# A nanobody against a predicted Bordetella ATPase

The starting design is a nanobody that sits against a largely helical surface of a predicted ATPase from Bordetella, possibly a single domain of it. All structures and binding effects here are computed, not measured.

Target: MSARDEFRKALILLDHGKLGCGEDTLKKAIDMAKQESDPVSLVQALVCLGDLFCETGRPAKARPLLAEALDEQQSCEAQYDDLLAEEFGRARQLCGEQGWAVR

Starting nanobody: QVQLQESGGGLVQAGGSLRLSCAASGSVSRMSSMGWYRQAPGKQREFVAISILSYTEYAGSVKGRFTISRDNAKNTVYLQMNSLEPEDTAVYYCNVSQGGTEYWGQGTQVTVSA

Folding the sequences together gives this model.
Amino acid sequence: MSARDEFRKALILLDHGKLGCGEDTLKKAIDMAKQESDPVSLVQALVCLGDLFCETGRPAKARPLLAEALDEQQSCEAQYDDLLAEEFGRARQLCGEQGWAVR
Amino acid sequence: QVQLQESGGGLVQAGGSLRLSCAASGSVSRMSSMGWYRQAPGKQREFVAISILSYTEYAGSVKGRFTISRDNAKNTVYLQMNSLEPEDTAVYYCNVSQGGTEYWGQGTQVTVSA
Repeated sequence: MSARDEFRKALILLDHGKLGCGEDTLKKAIDMAKQESDPVSLVQALVCLGDLFCETGRPAKARPLLAEALDEQQSCEAQYDDLLAEEFGRARQLCGEQGWAVR
Repeated sequence: QVQLQESGGGLVQAGGSLRLSCAASGSVSRMSSMGWYRQAPGKQREFVAISILSYTEYAGSVKGRFTISRDNAKNTVYLQMNSLEPEDTAVYYCNVSQGGTEYWGQGTQVTVSA
């Protein structure tokens, strides 16, 4: 099972209201994406989990995830800027709403 | 439970733009999906776009031309449709999945003339 498959599983769990299972599955997807060197799945899962933490009143847990996602933007080729534009934009928006410094 | 009302459809010439709106009758969690599907005459309903948390996905035929967005304070999802083609002619349906239950709007007609 790939990191992409795990991320899609997490979205299905969230869509069905299984928030705890969805959260745990996002954490697994992050770990798998790092193991697989899959930056697309990594950024998607990091930002999605960060967004989930913000939505559920746990913004302090979101901060490192969103920072890591934006660090990936600096490491990835420009081709990912279009593919992940919404994820990077959402990460910056969430950081701005919390008053966290980002570039 | 959740009632959905689409608006913004109409007749437009090819190359034009339309913005669809779908308002939900109650609060929709950002952890619940909101999305758009369409059905052309004589065809099966097909996926157009979906938004859940920070994730969005588009059907290949509309990627780059259509943009989904949400205003969570208004419990509303939008579909900005640019560079419209006659093949985009269809009834567009709003979809919300919340708590394991799917809700559908009645649809709004989009007609793109050559």

Numbering is sequential along each chain, not by an antibody scheme. The binder's CDR1 loop reaches the target's Asp15, Leu19 and Asp51, CDR2 lies along helices bearing Phe7, Leu11 and Cys48, and CDR3 touches Asp15. Each mutant is built from and compared with the current lead, the best design so far.

## CDR3 and the target's Asp15

Q: The binder's Ser97 hydrogen-bonds to the target's Asp15. Does valine in place of Ser97 improve binding?

A: Yes, predicted binding goes up, and this mutant becomes the current lead. Val97 packs against Asp15, while the binder's Gly99 and Gly100 gain backbone hydrogen bonds to that residue's backbone. Valine favors an extended chain and may help position the loop.

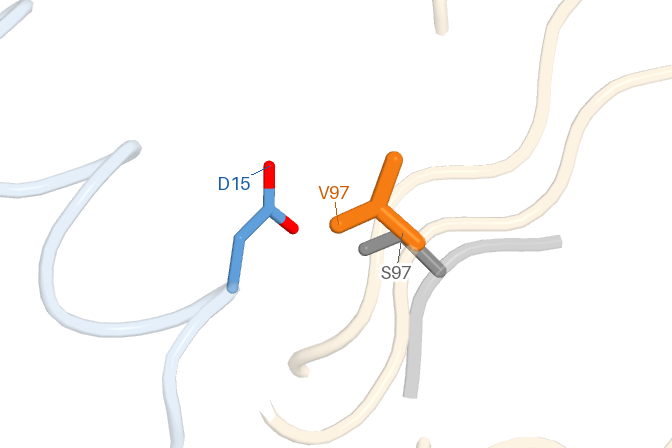
Valine in place of Ser97 beside Asp15, with the old side chain gray, the new one orange and target residues blue. In every panel, a dashed line is a polar contact in that particular model; only those that persist from model to model count as bonds in the text.

Q: The binder's Gly100 bonds to the backbone of the target's Asp15. What is the net effect of serine in place of Gly100?

A: A predicted loss in binding. Ser100 only grazes the target's His16, and the backbone bond is gone. The loop may need glycine's flexibility here.

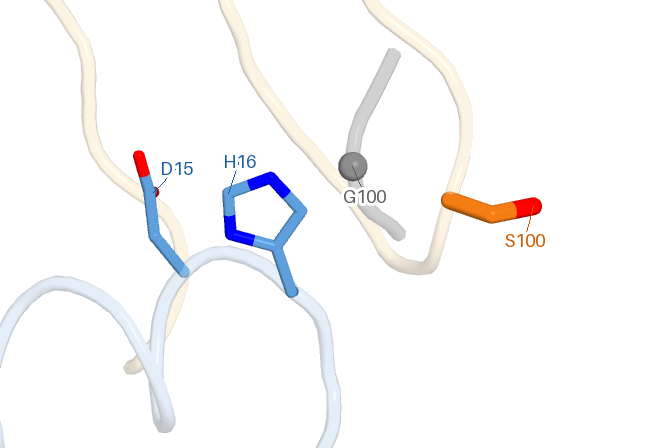
Serine in place of Gly100, near the target's Asp15 and His16.

Q: With aspartate in place of Gly100, the same backbone contact, would the binder lose grip?

A: Yes, its predicted grip loosens greatly, and no reliable pose emerges. As with serine, a side chain probably disturbs the loop, and this one also brings negative charge near the target's Asp15.

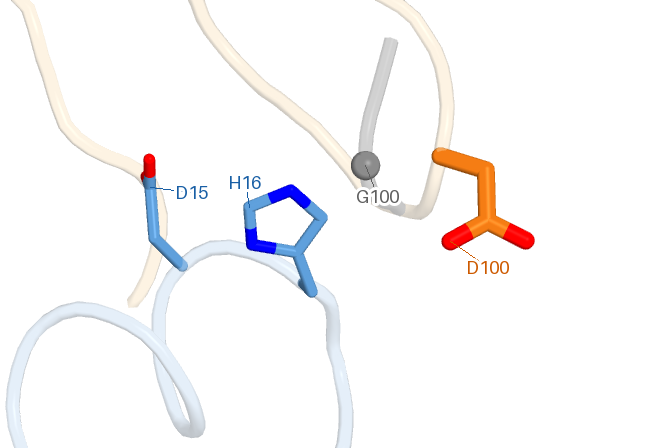
Aspartate in place of Gly100, near the target's Asp15 and His16.

## CDR1 and CDR2 on the helical face

Q: The binder's Met31 packs against the target's Leu19, Leu52, Glu55 and Thr56. Its Ser54 touches Val47 and Arg90 and hydrogen-bonds to Cys48's backbone and, through its own backbone, to Asp51. Is asparagine in place of Met31, with methionine in place of Ser54, likely to be harmful?

A: Yes, predicted binding falls steeply, with no dependable pose. Lost hydrophobic packing at 31 or crowding at 54 could be responsible.

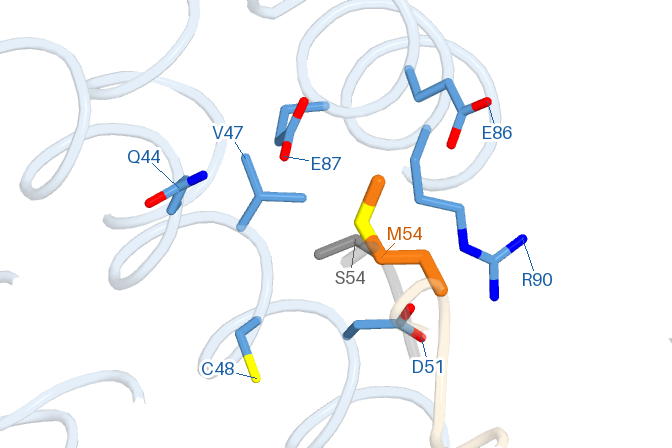
Methionine in place of Ser54, with target residues including Val47, Cys48 and Asp51.

Q: The binder's Ser33 hydrogen-bonds to the target's Asp15, and Ser54 to Cys48 and Asp51. Is alanine in place of both serines likely to strengthen binding?

A: No, it is predicted to weaken it severely, leaving the placement uncertain. Removing the hydroxyls probably costs hydrogen bonds, though neither mutation can be singled out.

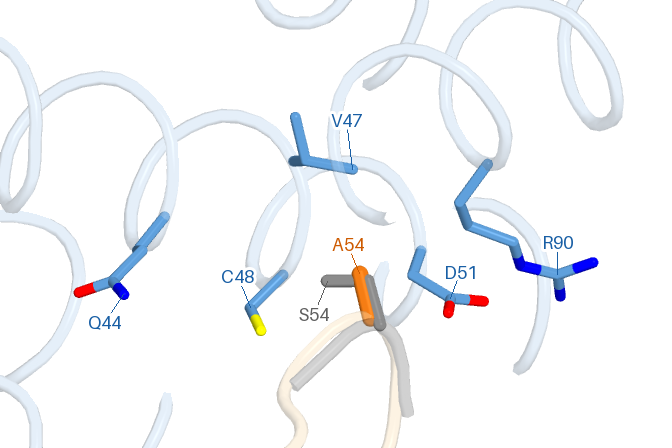
Alanine in place of Ser54, with target residues including Val47, Cys48 and Asp51.

Q: In the current lead, Ile52 packs against the target's Leu11, and Leu53 against Cys48 and Asp51. Does valine in place of Ile52, with glycine in place of Leu53, improve binding?

A: No, predicted binding is far worse, without a convincing pose. Both mutations shrink hydrophobic side chains, plausibly leaving gaps.

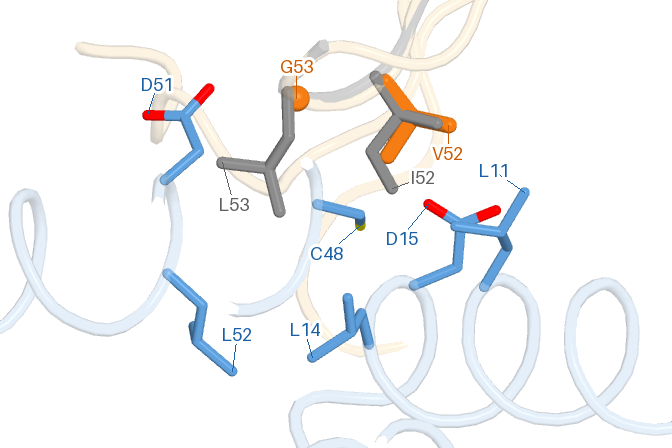
Valine in place of Ile52 and glycine in place of Leu53, overlaid on the lead's pose near the target's Leu11, Cys48 and Asp51.

Q: The binder's Ser33 bonds to the target's Asp15, and Leu53 rests on Cys48 and Asp51. What is the net effect of glycine in place of Ser33 and proline in place of Leu53?

A: A large predicted loss, with no settled pose. The missing hydroxyl may matter, or proline may distort CDR2.

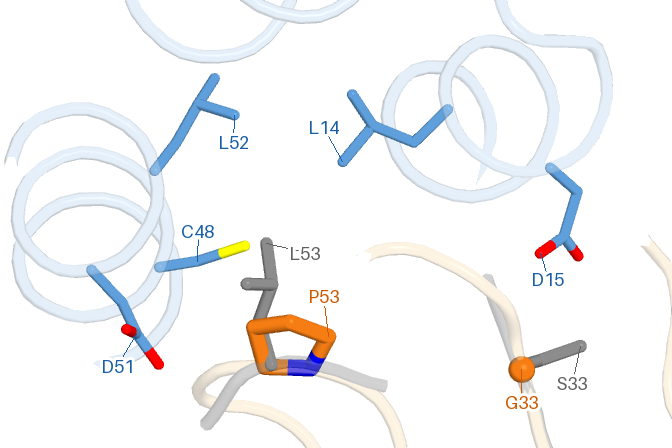
Glycine in place of Ser33 and proline in place of Leu53, overlaid on the lead's pose near the target's Asp15, Cys48 and Asp51.

Q: The binder's Ser54 nestles among the target's Val47, Cys48, Asp51 and Arg90. With glutamine in place of Ser54 alone, would the binder lose grip?

A: Yes, its modelled grip loosens sharply, and the pose becomes unreliable. Together with the methionine and alanine mutants, this suggests a site that needs both small size and a hydroxyl.

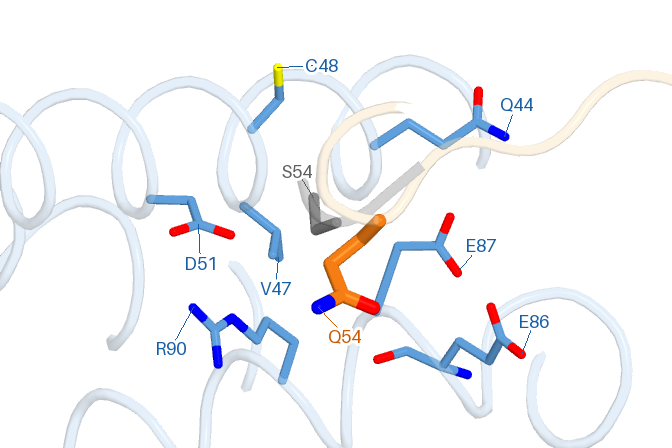
Glutamine in place of Ser54, with target residues including Val47, Cys48, Asp51 and Arg90.

## Backbone contacts and the rest of CDR2

Q: The binder's Gly99 and Gly100 bond to the backbone of the target's Asp15. Is asparagine in place of Gly99, with phenylalanine in place of Gly100, likely to be harmful?

A: Yes, the predicted harm is large, and no trustworthy pose appears. Losing Gly100 might suffice, so the part played by Asn99 is unclear.

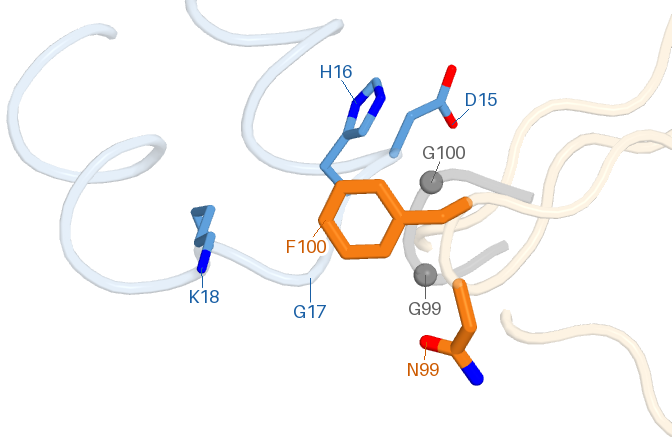
Asparagine in place of Gly99 and phenylalanine in place of Gly100, beside the target's Asp15 through Lys18.

Q: The binder's Glu57 forms a salt bridge with the target's Arg8. Is glutamine in place of Glu57 likely to strengthen binding?

A: No, it is predicted to weaken it. Gln57 still hydrogen-bonds to Arg8, so the charge itself probably contributes.

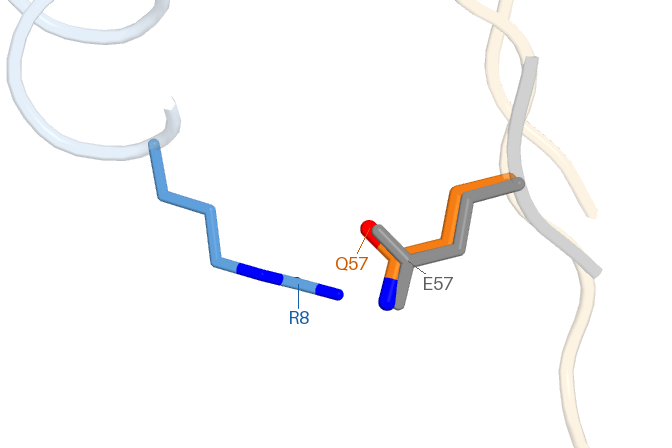
Glutamine in place of Glu57, facing the target's Arg8.

Q: The binder's Ser32 only brushes the target's Asp15, while Gly99 bonds to its backbone. Does alanine in place of both Ser32 and Gly99 improve binding?

A: No, computed binding drops steeply, with no clear pose. Gly99's closer contact makes it the likelier cause, but Ser32 could help shape CDR1.

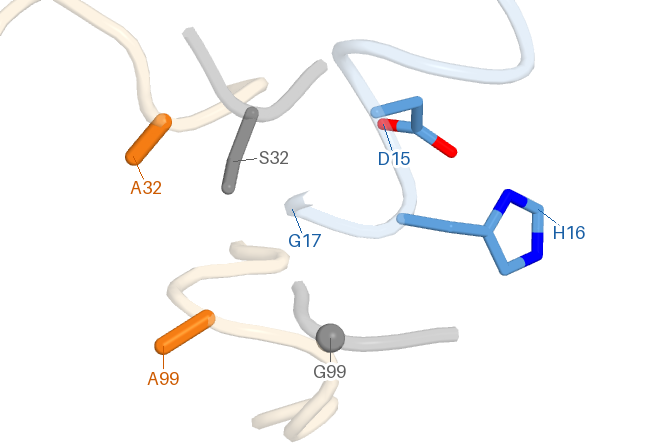
Alanine in place of Ser32 and Gly99, near the target's Asp15, His16 and Gly17.

Q: The binder's Leu53 and Ser54 both contact the target's Cys48 and Asp51. What is the net effect of valine in place of Leu53 and glutamine in place of Ser54?

A: A heavy predicted loss, again without a firm pose. Gln54 does this alone, so little can be inferred about valine.

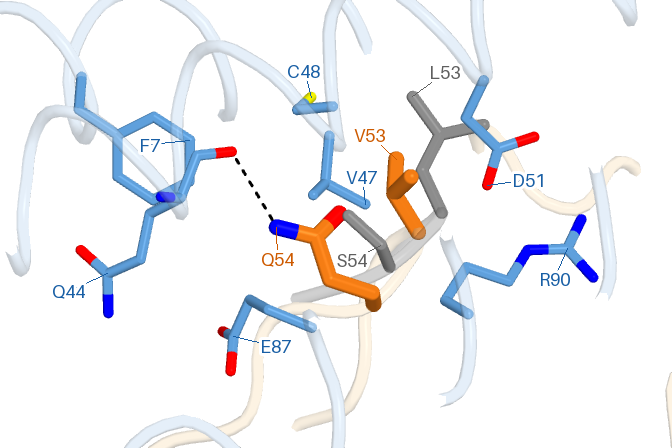
Valine in place of Leu53 and glutamine in place of Ser54, with target residues including Val47, Cys48 and Asp51.

## The Phe7 patch and nearby charges

Q: The binder's Tyr55 packs against the target's Phe7, Leu11 and Gln44, and Gly99 bonds to Asp15's backbone. With valine in place of Tyr55 and lysine in place of Gly99, would the binder lose grip?

A: Yes, its predicted grip is far looser and its placement uncertain. Valine may cover too little of the patch, or lysine may disturb CDR3.

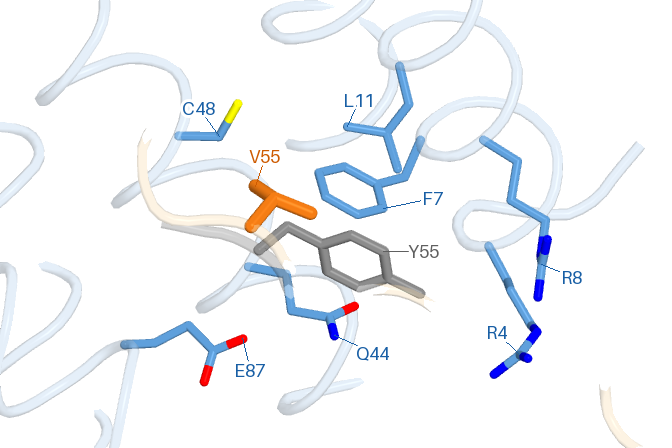
Valine in place of Tyr55, with target residues including Phe7, Leu11 and Gln44.

Q: The binder's Ser33 hydrogen-bonds to the target's Asp15, and Tyr55 rests on Phe7, Leu11 and Gln44. Is arginine in place of Ser33, with phenylalanine in place of Tyr55, likely to be harmful?

A: No, it is predicted to be strongly beneficial, and this mutant becomes the current lead. Arg33 packs against Asp15 and forms a salt bridge with it. Phe55 keeps tyrosine's contacts, while the binder's Met31 loses touch with the target's Thr56. The new charge pair is a plausible cause, but neither mutation is tested alone.

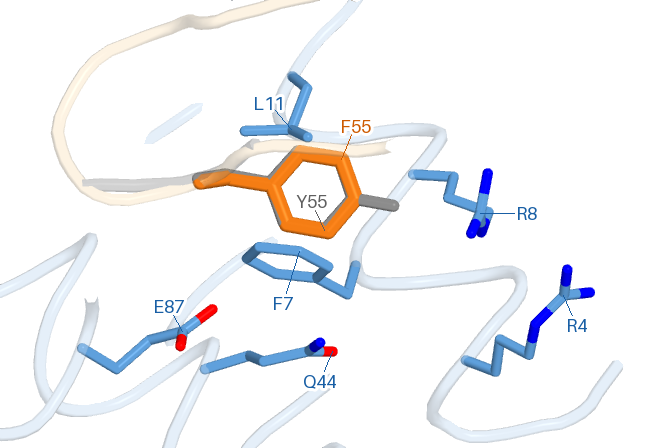
Phenylalanine in place of Tyr55, with target residues including Phe7, Leu11 and Gln44.

Q: The binder's Arg30 forms salt bridges with the target's Asp51 and Glu55, though it also lies near Arg90. Is glutamate in place of Arg30 likely to strengthen binding?

A: No, predicted binding is much weaker, with no credible pose. Repulsion from the acidic residues probably outweighs any attraction to Arg90.

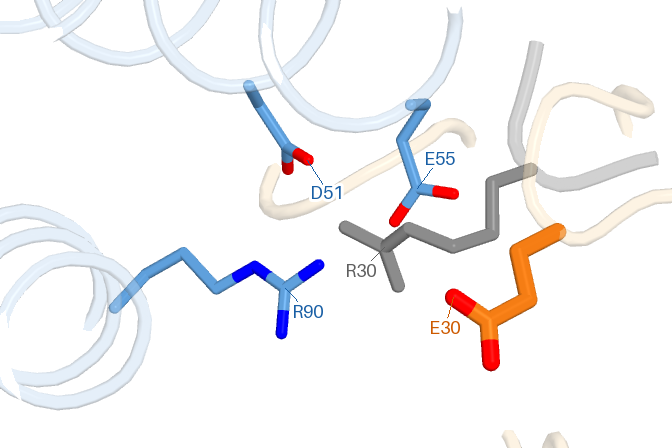
Glutamate in place of Arg30, near the target's Asp51, Glu55 and Arg90.

Q: The binder's Phe55 packs against the target's Phe7, Leu11 and Gln44. Does lysine in place of Phe55 improve binding?

A: No, predicted binding is far worse, and the pose is unresolved. A flexible, charged chain probably suits this largely hydrophobic patch less than a ring does.

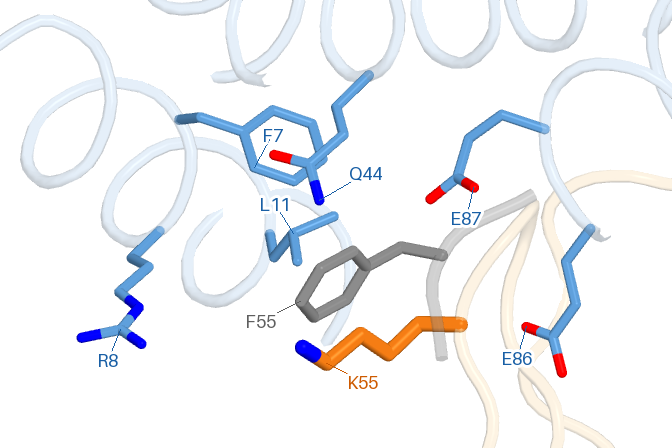
Lysine in place of Phe55, with target residues including Phe7, Leu11 and Gln44.

## The whole interface

The best design carries valine in place of Ser97, arginine in place of Ser33 and phenylalanine in place of Tyr55. It is predicted to bind far better than the start, with moderate confidence in the modelled interface.

Final nanobody: QVQLQESGGGLVQAGGSLRLSCAASGSVSRMSRMGWYRQAPGKQREFVAISILSFTEYAGSVKGRFTISRDNAKNTVYLQMNSLEPEDTAVYYCNVVQGGTEYWGQGTQVTVSA

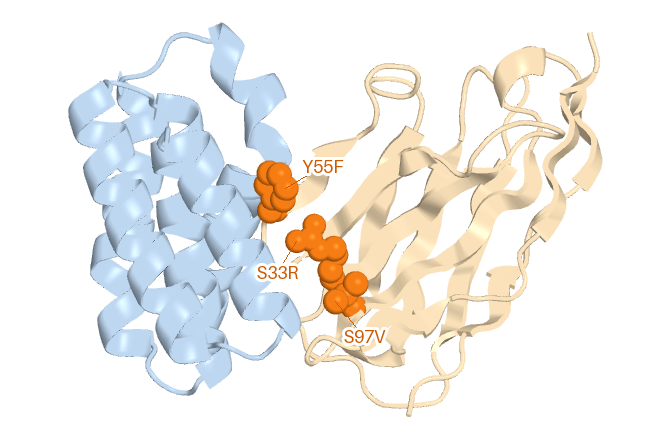
The final complex, with the target pale blue, the binder pale orange and side chains that differ from the start as orange spheres.

The predictions favor a binder that surrounds the target's Asp15 with valine at 97, glycine at 100 and, on evidence from paired mutations, arginine at 33 and glycine at 99. They also favor complementary charges: Arg30 facing the target's Asp51 and Glu55, and Glu57 facing its Arg8.

On the helical face, the models prefer a small hydroxyl-bearing residue at binder position 54 and an aromatic ring at 55. The binder's hydrophobic Met31, Ile52 and Leu53 seem worth keeping, although none is tested alone. The predictions argue against a side chain at 100, bulk at 54, a positive charge at 55, and reversing or removing the charges at 30 and 57, respectively.